Designing a minibinder against bacterial 5-hydroxyisourate hydrolase

The target is bacterial 5-hydroxyisourate hydrolase: MNHRITPISLLAPLALAATPASAAEISTHVLDLARGVGGRDVPVVLSKRTPTGDWKKIASSRTDQNGRVRSFGDPTSFAPGDYRLDFDMAAYPDRAATPFFPEITVTFRITDAGGHYHVPVVVSPYGYSTYRGN

The starting binder is: GDLDGYEIEVEVEPLSERVILARVTIRRPGGRATEYPLYLRASISDEILARQVEAFVRHILSQ

The predicted pose of the binder on its target:
Amino acid sequence: MNHRITPISLLAPLALAATPASAAEISTHVLDLARGVGGRDVPVVLSKRTPTGDWKKIASSRTDQNGRVRSFGDPTSFAPGDYRLDFDMAAYPDRAATPFFPEITVTFRITDAGGHYHVPVVVSPYGYSTYRGN
Amino acid sequence: GDLDGYEIEVEVEPLSERVILARVTIRRPGGRATEYPLYLRASISDEILARQVEAFVRHILSQ
Repeated sequence: MNHRITPISLLAPLALAATPASAAEISTHVLDLARGVGGRDVPVVLSKRTPTGDWKKIASSRTDQNGRVRSFGDPTSFAPGDYRLDFDMAAYPDRAATPFFPEITVTFRITDAGGHYHVPVVVSPYGYSTYRGN
Repeated sequence: GDLDGYEIEVEVEPLSERVILARVTIRRPGGRATEYPLYLRASISDEILARQVEAFVRHILSQ
């Protein structure tokens, strides 16, 4: 006689359900203002401020042929905190022979783990600017 | 062209013998205007200035 009825919850964790987690995205763009084009092959390092105040490198990339870094790897772990981009303009292939700005550093804050943080630089031999992009 | 509907204003200010500041204001259709500073060579020609401003505006609008 079969009597075993298990009212077992078939609720495998819906967490397995692969609800896609929102993750912060960090991107940048280098505009070479003198040439009117993206600054290609610029090395860019992304760092995060540690609780002791130091900077820990968490990713590195190079700008593409249009001067963009679309993503810094697979960082679903961009938790809120202070971040820093370091642009090695001295290694920029189309740089001036003696660049006045051999490196550019931009510190910014992430407050929403699901946000998109586009932090570009616009560079000329005479100055640079940055802003929070879209 | 692909900038249709946007209003772009440029104001130029000398900063030094070598550098001008171009204040570029971008107004989206129906949106707010935002001003951006560009640092450029003081001896820049009007033609080159216009090209560099256009490249910058395309950069901003492409995010």

All structures and binding outcomes here come from computer predictions, and none is measured.

Problem: With the starting binder as the parent, what is the effect of tyrosine in place of His59, in the helix?

Solution: The replacement is predicted to improve binding greatly, and this variant becomes the parent. Histidine's hydrogen bonds to target His29 and Tyr131 are lost, while tyrosine keeps target Leu31 and reaches Val122, suggesting that nonpolar contact matters more here. The binder also shifts, moving its Val19 from target Tyr126 to Phe100 and Phe101.

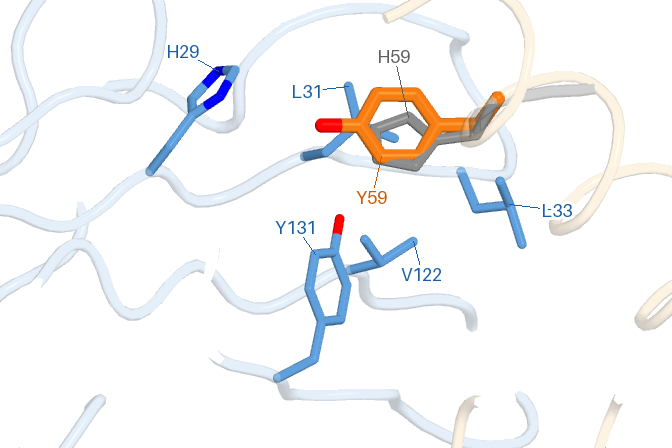
Tyrosine (orange) in place of His59 (gray, old binder overlaid on the new pose), with target His29, Leu31, Val122 and Tyr131 in blue. Each close-up shows one of several predicted models, with close polar atoms joined by dashes; the text follows the consensus of the predictions, so the two can differ.

Problem: How does a variant fare with serine in place of Gly1, proline in place of Arg41 in the third strand, and alanine in place of Ile48 in the helix?

Solution: It comes out far behind in the prediction. Proline still touches target Phe100 and Tyr126, but it has no amide hydrogen, and arginine's backbone hydrogen bond to Tyr126 disappears. Alanine loses isoleucine's contact with that same tyrosine, while position 1 makes no lasting contact either way. Either loss could contribute, so no single replacement takes the blame.

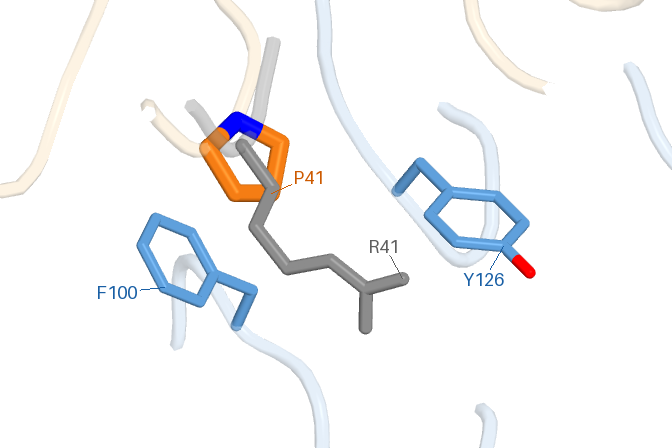
Proline in place of Arg41, with target Phe100 and Tyr126.

Problem: What follows from glycine in place of Arg41, phenylalanine in place of Tyr59, and aspartate in place of the terminal Gln63?

Solution: The variant outperforms the parent in silico, and all three replacements carry forward. The binder repositions, and Phe59 adds target His29, Val30 and Pro120 to the Leu31 and Val122 that tyrosine touches. Where glutamine has no steady partner, Asp63 forms a salt bridge with target Arg68 and hydrogen bonds with His29 and His118. Gly41 gives up arginine's contacts and only grazes target Tyr126. This comparison cannot divide the credit.

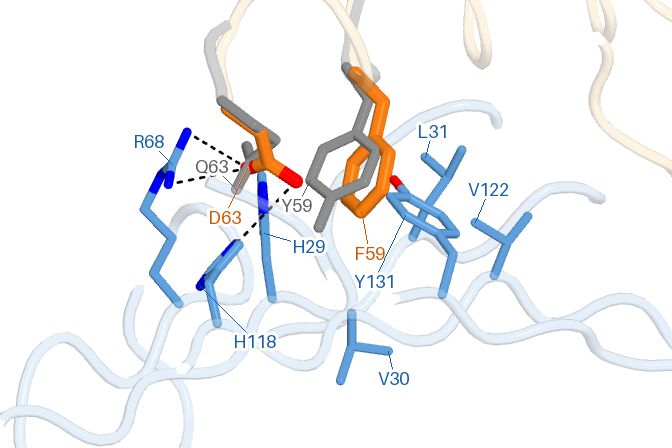
Phenylalanine in place of Tyr59 and aspartate in place of Gln63, with target His29, Leu31, Arg68, His118 and Val122.

Problem: What happens with glutamate in place of Arg32 and phenylalanine in place of Leu40, both in the third strand, plus glutamine in place of Asp63?

Solution: The combination is predicted to impair binding, so the parent stays. In a shifted pose, position 63 loses its salt bridge and hydrogen bonds, and position 40 leaves target Leu33 for Tyr126 and Gly127. Neither residue at 32 engages the target steadily. The lost terminal bonds are a plausible cause, though not an isolated one.

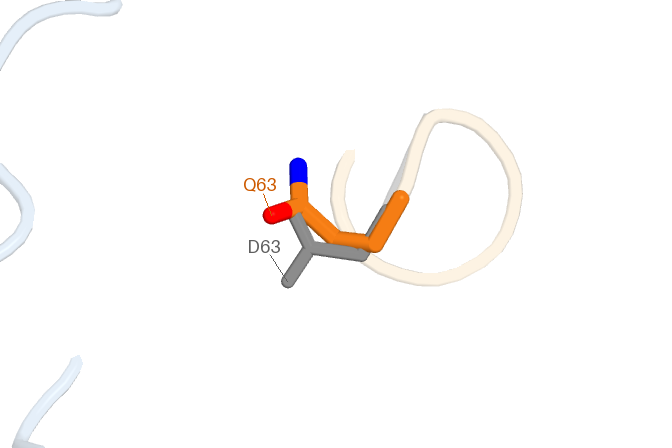
Glutamine in place of Asp63, with no target residue near enough to be drawn.

Problem: How does asparagine in place of Asp63 compare with the parent?

Solution: It underperforms in silico. Asparagine hydrogen-bonds to target His29, Arg68 and His118 and adds a backbone bond to Asn134, but a neutral amide cannot form the salt bridge, which suggests that charge matters. The binder's third strand also loses contacts with target Tyr128, Ser129 and Tyr131.

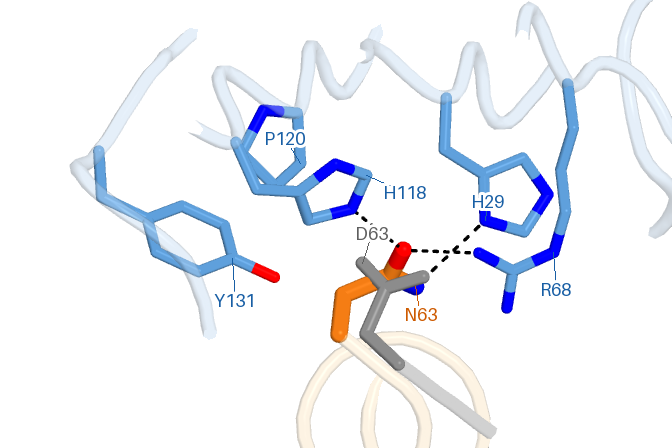
Asparagine in place of Asp63, with target His29, Arg68 and His118.

Problem: What does lysine in place of Phe59 do?

Solution: It is predicted to destabilize the complex severely. Lysine lies against target Leu31 and Leu33, abandoning His29, Val30, Pro120 and Val122, and the binder moves. A flexible, charged chain is probably a poor substitute for a flat ring on this largely nonpolar patch.

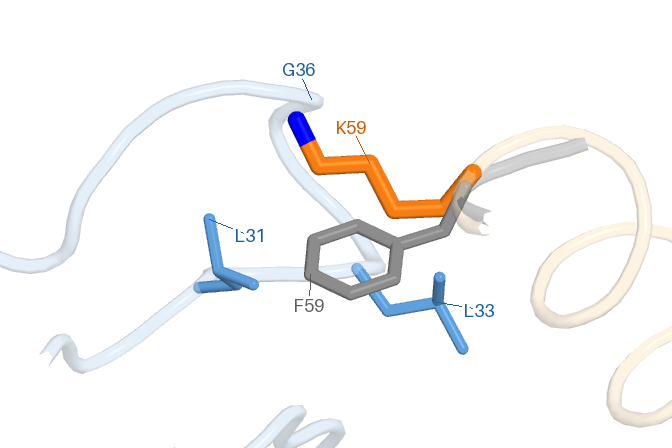
Lysine in place of Phe59, with target Leu31, Leu33 and Gly36.

Problem: What is the result of tyrosine in place of Phe59 in the present parent?

Solution: This variant comes out far behind in the prediction. The ring keeps target His29, Val30 and Leu31 but loses Pro120 and Val122. Tyrosine differs only by a hydroxyl, which may keep the ring from settling fully into the patch. Although tyrosine beats the original histidine, phenylalanine is clearly preferred in this parent.

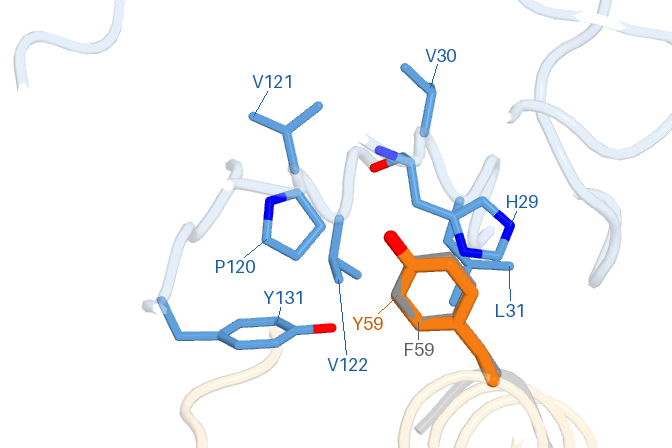
Tyrosine in place of Phe59, with target His29, Val30, Leu31, Pro120 and Val122.

Problem: How does the helix take lysine in place of Gln52, tryptophan in place of Phe59, and valine in place of Ile60?

Solution: Together they are predicted to diminish binding sharply. Lys52 trades glutamine's packing against target Leu33 for hydrogen bonds to the backbone of Leu33 and Ala34. Trp59 keeps all of phenylalanine's partners, adding target Tyr131 and a hydrogen bond to His29, while the shorter Val60 nearly loses touch with Tyr131. These contacts do not explain the drop or single out a replacement.

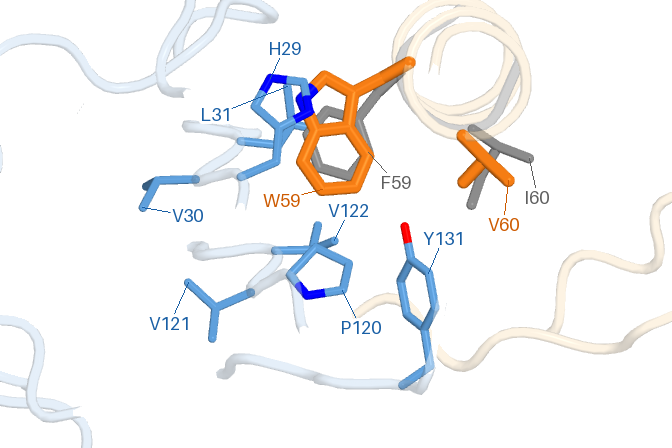
Tryptophan in place of Phe59 and valine in place of Ile60, with target His29, Leu31, Val122 and Tyr131.

Problem: What comes of leucine in place of Tyr36, in the binder's third strand?

Solution: Predicted binding is about unchanged, and the parent is kept. Leucine rests against target Tyr131 as tyrosine does, and also touches Ser129. Binder Phe59 and Asp63 pick up contacts with target Tyr131, to no evident benefit. Position 36 apparently does not need an aromatic ring.

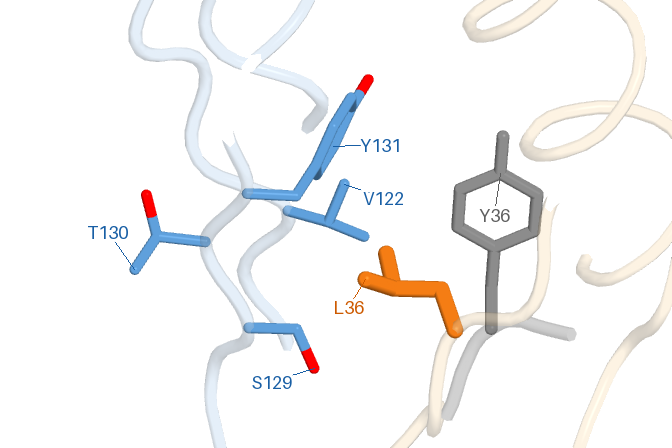
Leucine in place of Tyr36, with target Val122, Ser129 and Tyr131.

Problem: What does glutamine in place of Asp63 do on its own?

Solution: It is predicted to impair binding. Glutamine retains the hydrogen bonds to target His29 and His118 but loses the salt bridge to Arg68. As with asparagine, hydrogen bonding seems unable to make up for the negative charge. This single reversal suggests that aspartate contributes to the gain of the variant that introduces it.

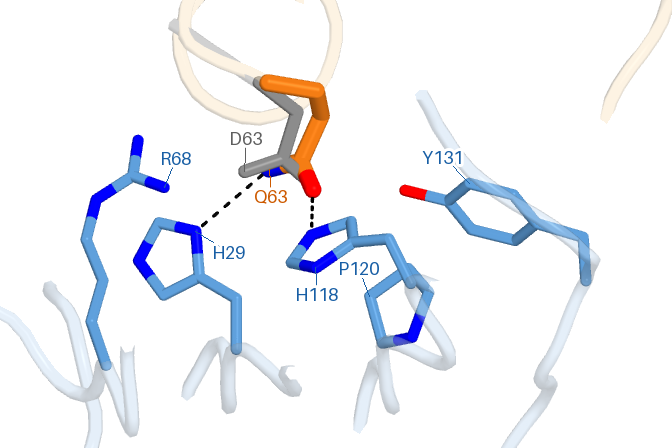
Glutamine in place of Asp63, with target His29, Arg68 and His118.

Problem: How does a variant fare with glutamine in place of Ala55, in the helix?

Solution: It underperforms by a wide margin in silico. Both side chains sit against target Gly36, but with glutamine the neighbouring binder Phe56 loses target Leu31. A new hydrogen bond from Asp63 to target Tyr131 does not compensate. Alanine's small methyl group may be what lets the helix lie close.

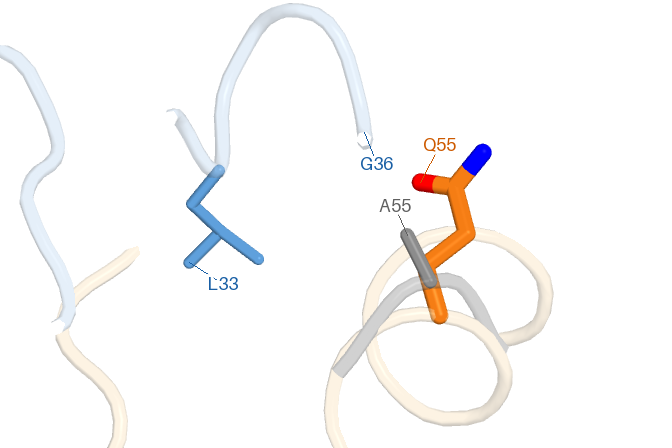
Glutamine in place of Ala55, with target Leu33 and Gly36.

Problem: What is the effect of phenylalanine in place of Gln52, one helical turn earlier?

Solution: The replacement is predicted to destabilize the complex greatly. The ring keeps glutamine's contact with target Leu33 and adds Ala34, so the contacts alone do not account for the result. A more hydrophobic side chain is not automatically favored beside nonpolar target residues.

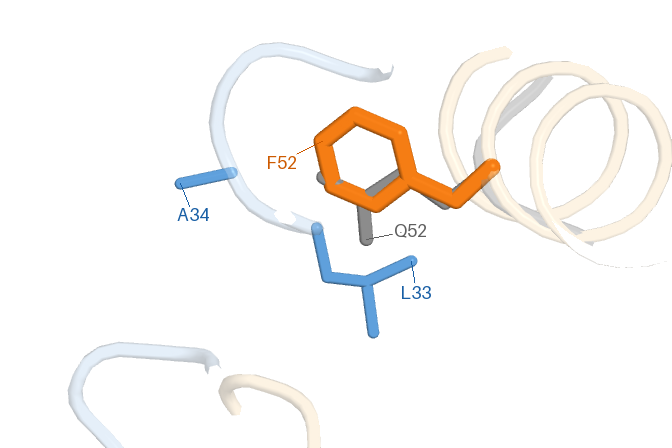
Phenylalanine in place of Gln52, with target Leu33 and Ala34.

Problem: What happens with leucine in place of Tyr39, in the third strand?

Solution: The variant falls far behind in the prediction. The backbone hydrogen bond to target Ser124 survives, but tyrosine spans target Tyr126, Gly127 and Tyr128, whereas leucine reaches only Gly127. A broad, flat ring probably covers this stretch better than a branched chain can.

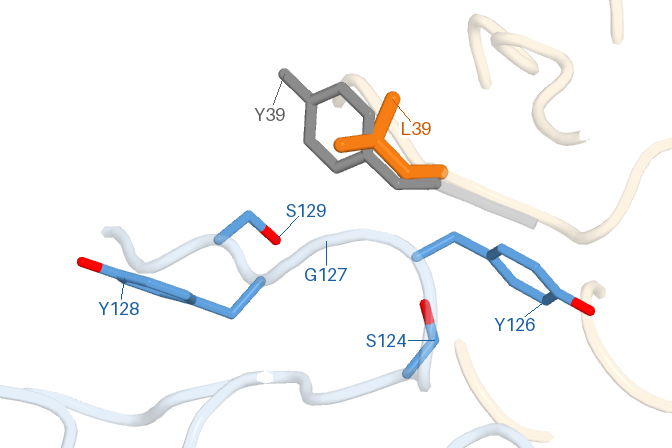
Leucine in place of Tyr39, with target Ser124, Tyr126, Gly127 and Tyr128.

Problem: What follows from proline in place of Asp63?

Solution: It is predicted to diminish binding. Proline's backbone accepts a hydrogen bond from target Arg68, while the backbone of binder Ser62 loses its own bond to that residue. The salt bridge and the bonds to target His29 and His118 vanish, again pointing to the value of a carboxylate here.

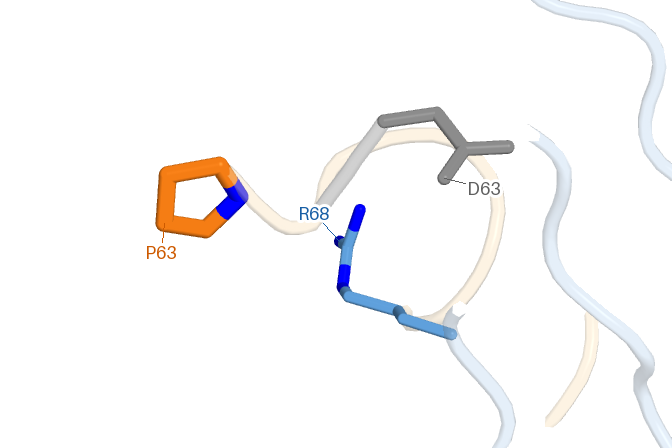
Proline in place of Asp63, with target Arg68.

Problem: How does threonine in place of Tyr39 compare with the parent?

Solution: It underperforms heavily in silico. Threonine only brushes target Leu33, Ser124, Tyr126 and Gly127. The strand also loses its backbone hydrogen bonds from position 39 to target Ser124 and from Pro37 to target Ser129. Threonine generally suits strands, but it seems too small to stand in for this ring.

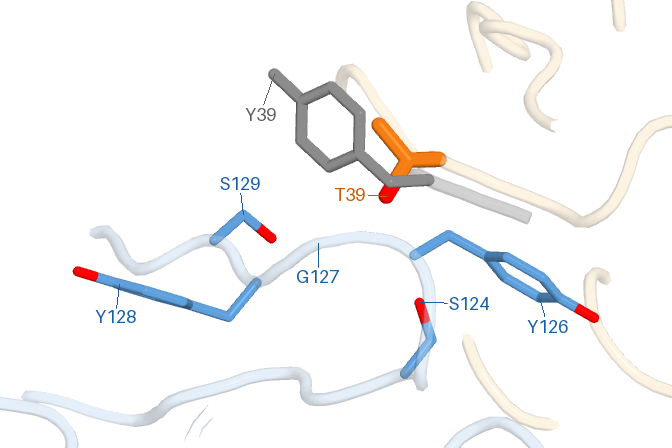
Threonine in place of Tyr39, with target Ser124, Tyr126, Gly127, Tyr128 and Ser129.

Problem: What does tryptophan in place of Phe59 do as the only replacement?

Solution: It is predicted to impair binding severely. The larger ring keeps target His29, Val30 and Leu31, but touches target Gly38 instead of Pro120 and Val122. Binder Ser62 also loses a hydrogen bond to target Arg68. Taken with the tyrosine result, this suggests that the patch selects for size and shape as well as aromatic character.

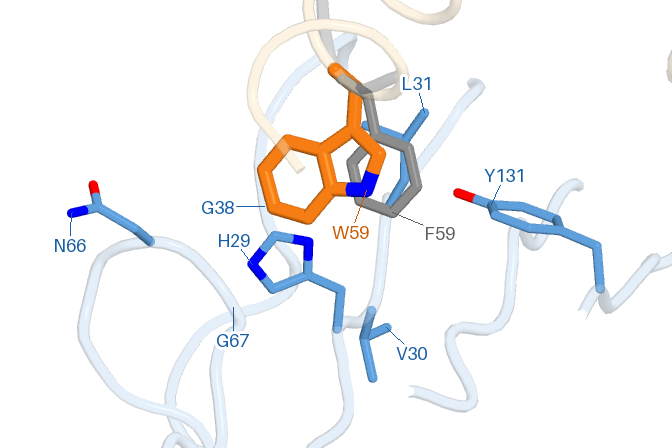
Tryptophan in place of Phe59, with target His29, Val30, Leu31 and Gly38.

Problem: What comes of tryptophan in place of Gly41, in the third strand?

Solution: This variant comes out far behind in the prediction. Tryptophan lies against target Tyr126, which glycine hardly reaches, so the contacts offer no explanation. The bulk may be hard to accommodate, or the strand may benefit from glycine's backbone freedom.

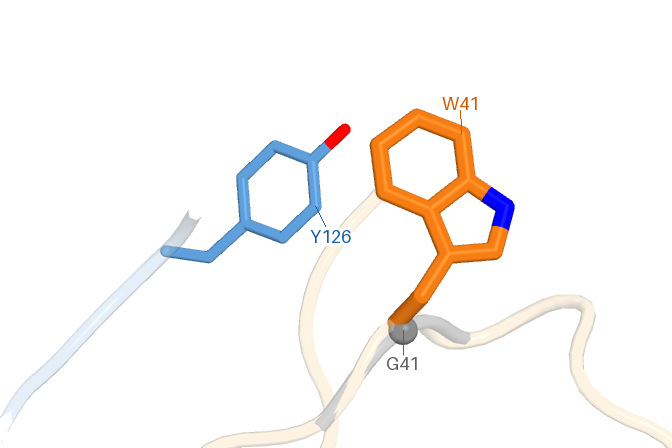
Tryptophan in place of Gly41, with target Tyr126.

Problem: What is the effect of valine in place of Ile60 alone, near the end of the helix?

Solution: It is predicted to boost binding, and the variant becomes the parent. Isoleucine presses against target Tyr131, while valine, one carbon smaller, only skims it. No new contact explains the gain, though relief of crowding is possible. The earlier loss with Lys52, Trp59 and Val60 therefore probably stems from the other replacements, especially as Trp59 is unfavorable by itself.

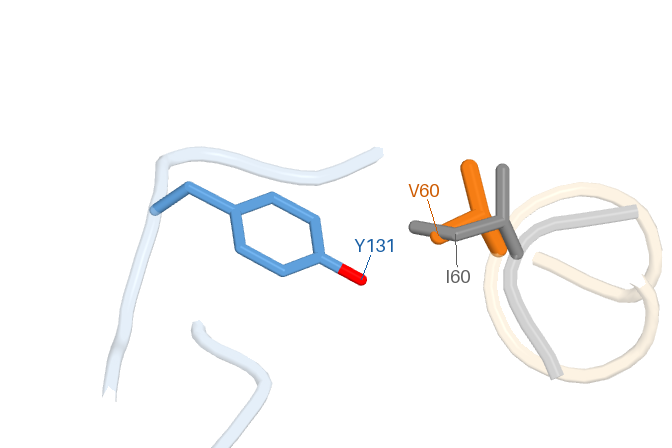
Valine in place of Ile60, with target Tyr131.

Problem: How does this parent respond to tyrosine in place of Leu40, in the third strand?

Solution: The replacement is predicted to destabilize the complex greatly, so leucine stays. Both residues touch target Leu33, but with tyrosine present, binder Gln52 leaves Leu33 and hydrogen-bonds to the backbone of target Ala34. The bigger, more polar ring may disturb the packing there, although such a modest rearrangement hardly explains so large a loss.

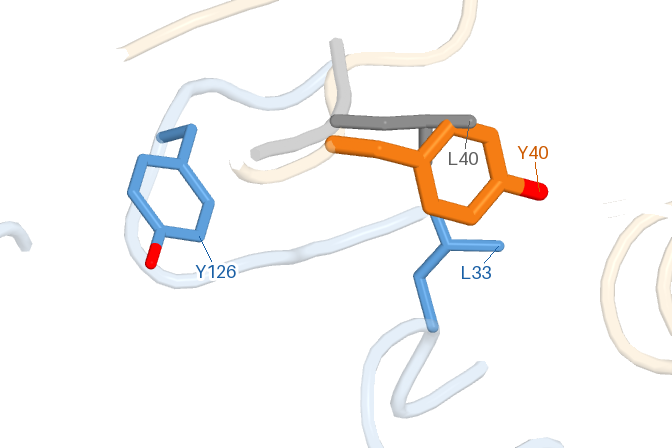
Tyrosine in place of Leu40, with target Leu33 and Tyr126.

The best design overall has glycine in place of Arg41, phenylalanine in place of His59, valine in place of Ile60 and aspartate in place of Gln63. It far outperforms the starting binder in silico, and its interface is predicted with confidence.

Its sequence is: GDLDGYEIEVEVEPLSERVILARVTIRRPGGRATEYPLYLGASISDEILARQVEAFVRFVLSD

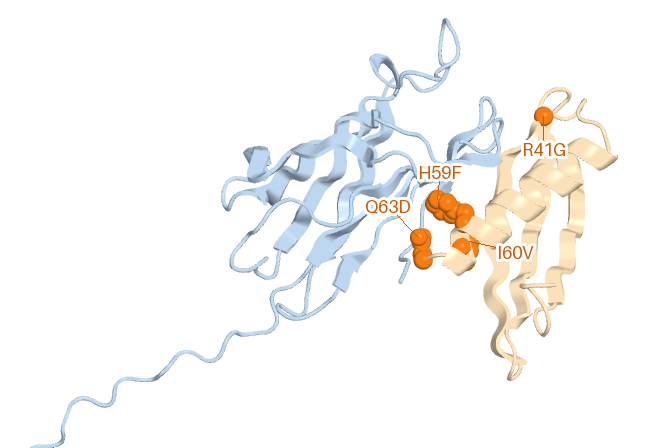
The whole final complex, with the target in pale blue, the binder in pale orange and the side chains that differ from the start as orange spheres.

Against this target, the predictions favor a binder that engages through both its helix and its third strand. On the helix, they favor phenylalanine at 59, covering target His29, Val30, Leu31, Pro120 and Val122, with binder Phe56 alongside. Tyrosine, tryptophan and lysine all do much worse there. Small residues are preferred nearby, alanine over glutamine at 55 and valine over isoleucine at 60, and glutamine is preferred to phenylalanine at 52. At 63, the predictions favor a negatively charged aspartate that pairs with target Arg68 and hydrogen-bonds to His29 and His118, over neutral amides or proline.

On the strand, they favor tyrosine at 39 lying across target Tyr126, Gly127 and Tyr128, with backbone hydrogen bonds from binder positions 37 and 39 to target Ser129 and Ser124. Binder Leu38 and Leu40 meet target Leu33, and position 36 accepts either tyrosine or leucine. The modelled results argue against leucine or threonine at 39, tyrosine at 40 and tryptophan at 41, and against adding bulk merely to touch more of the target.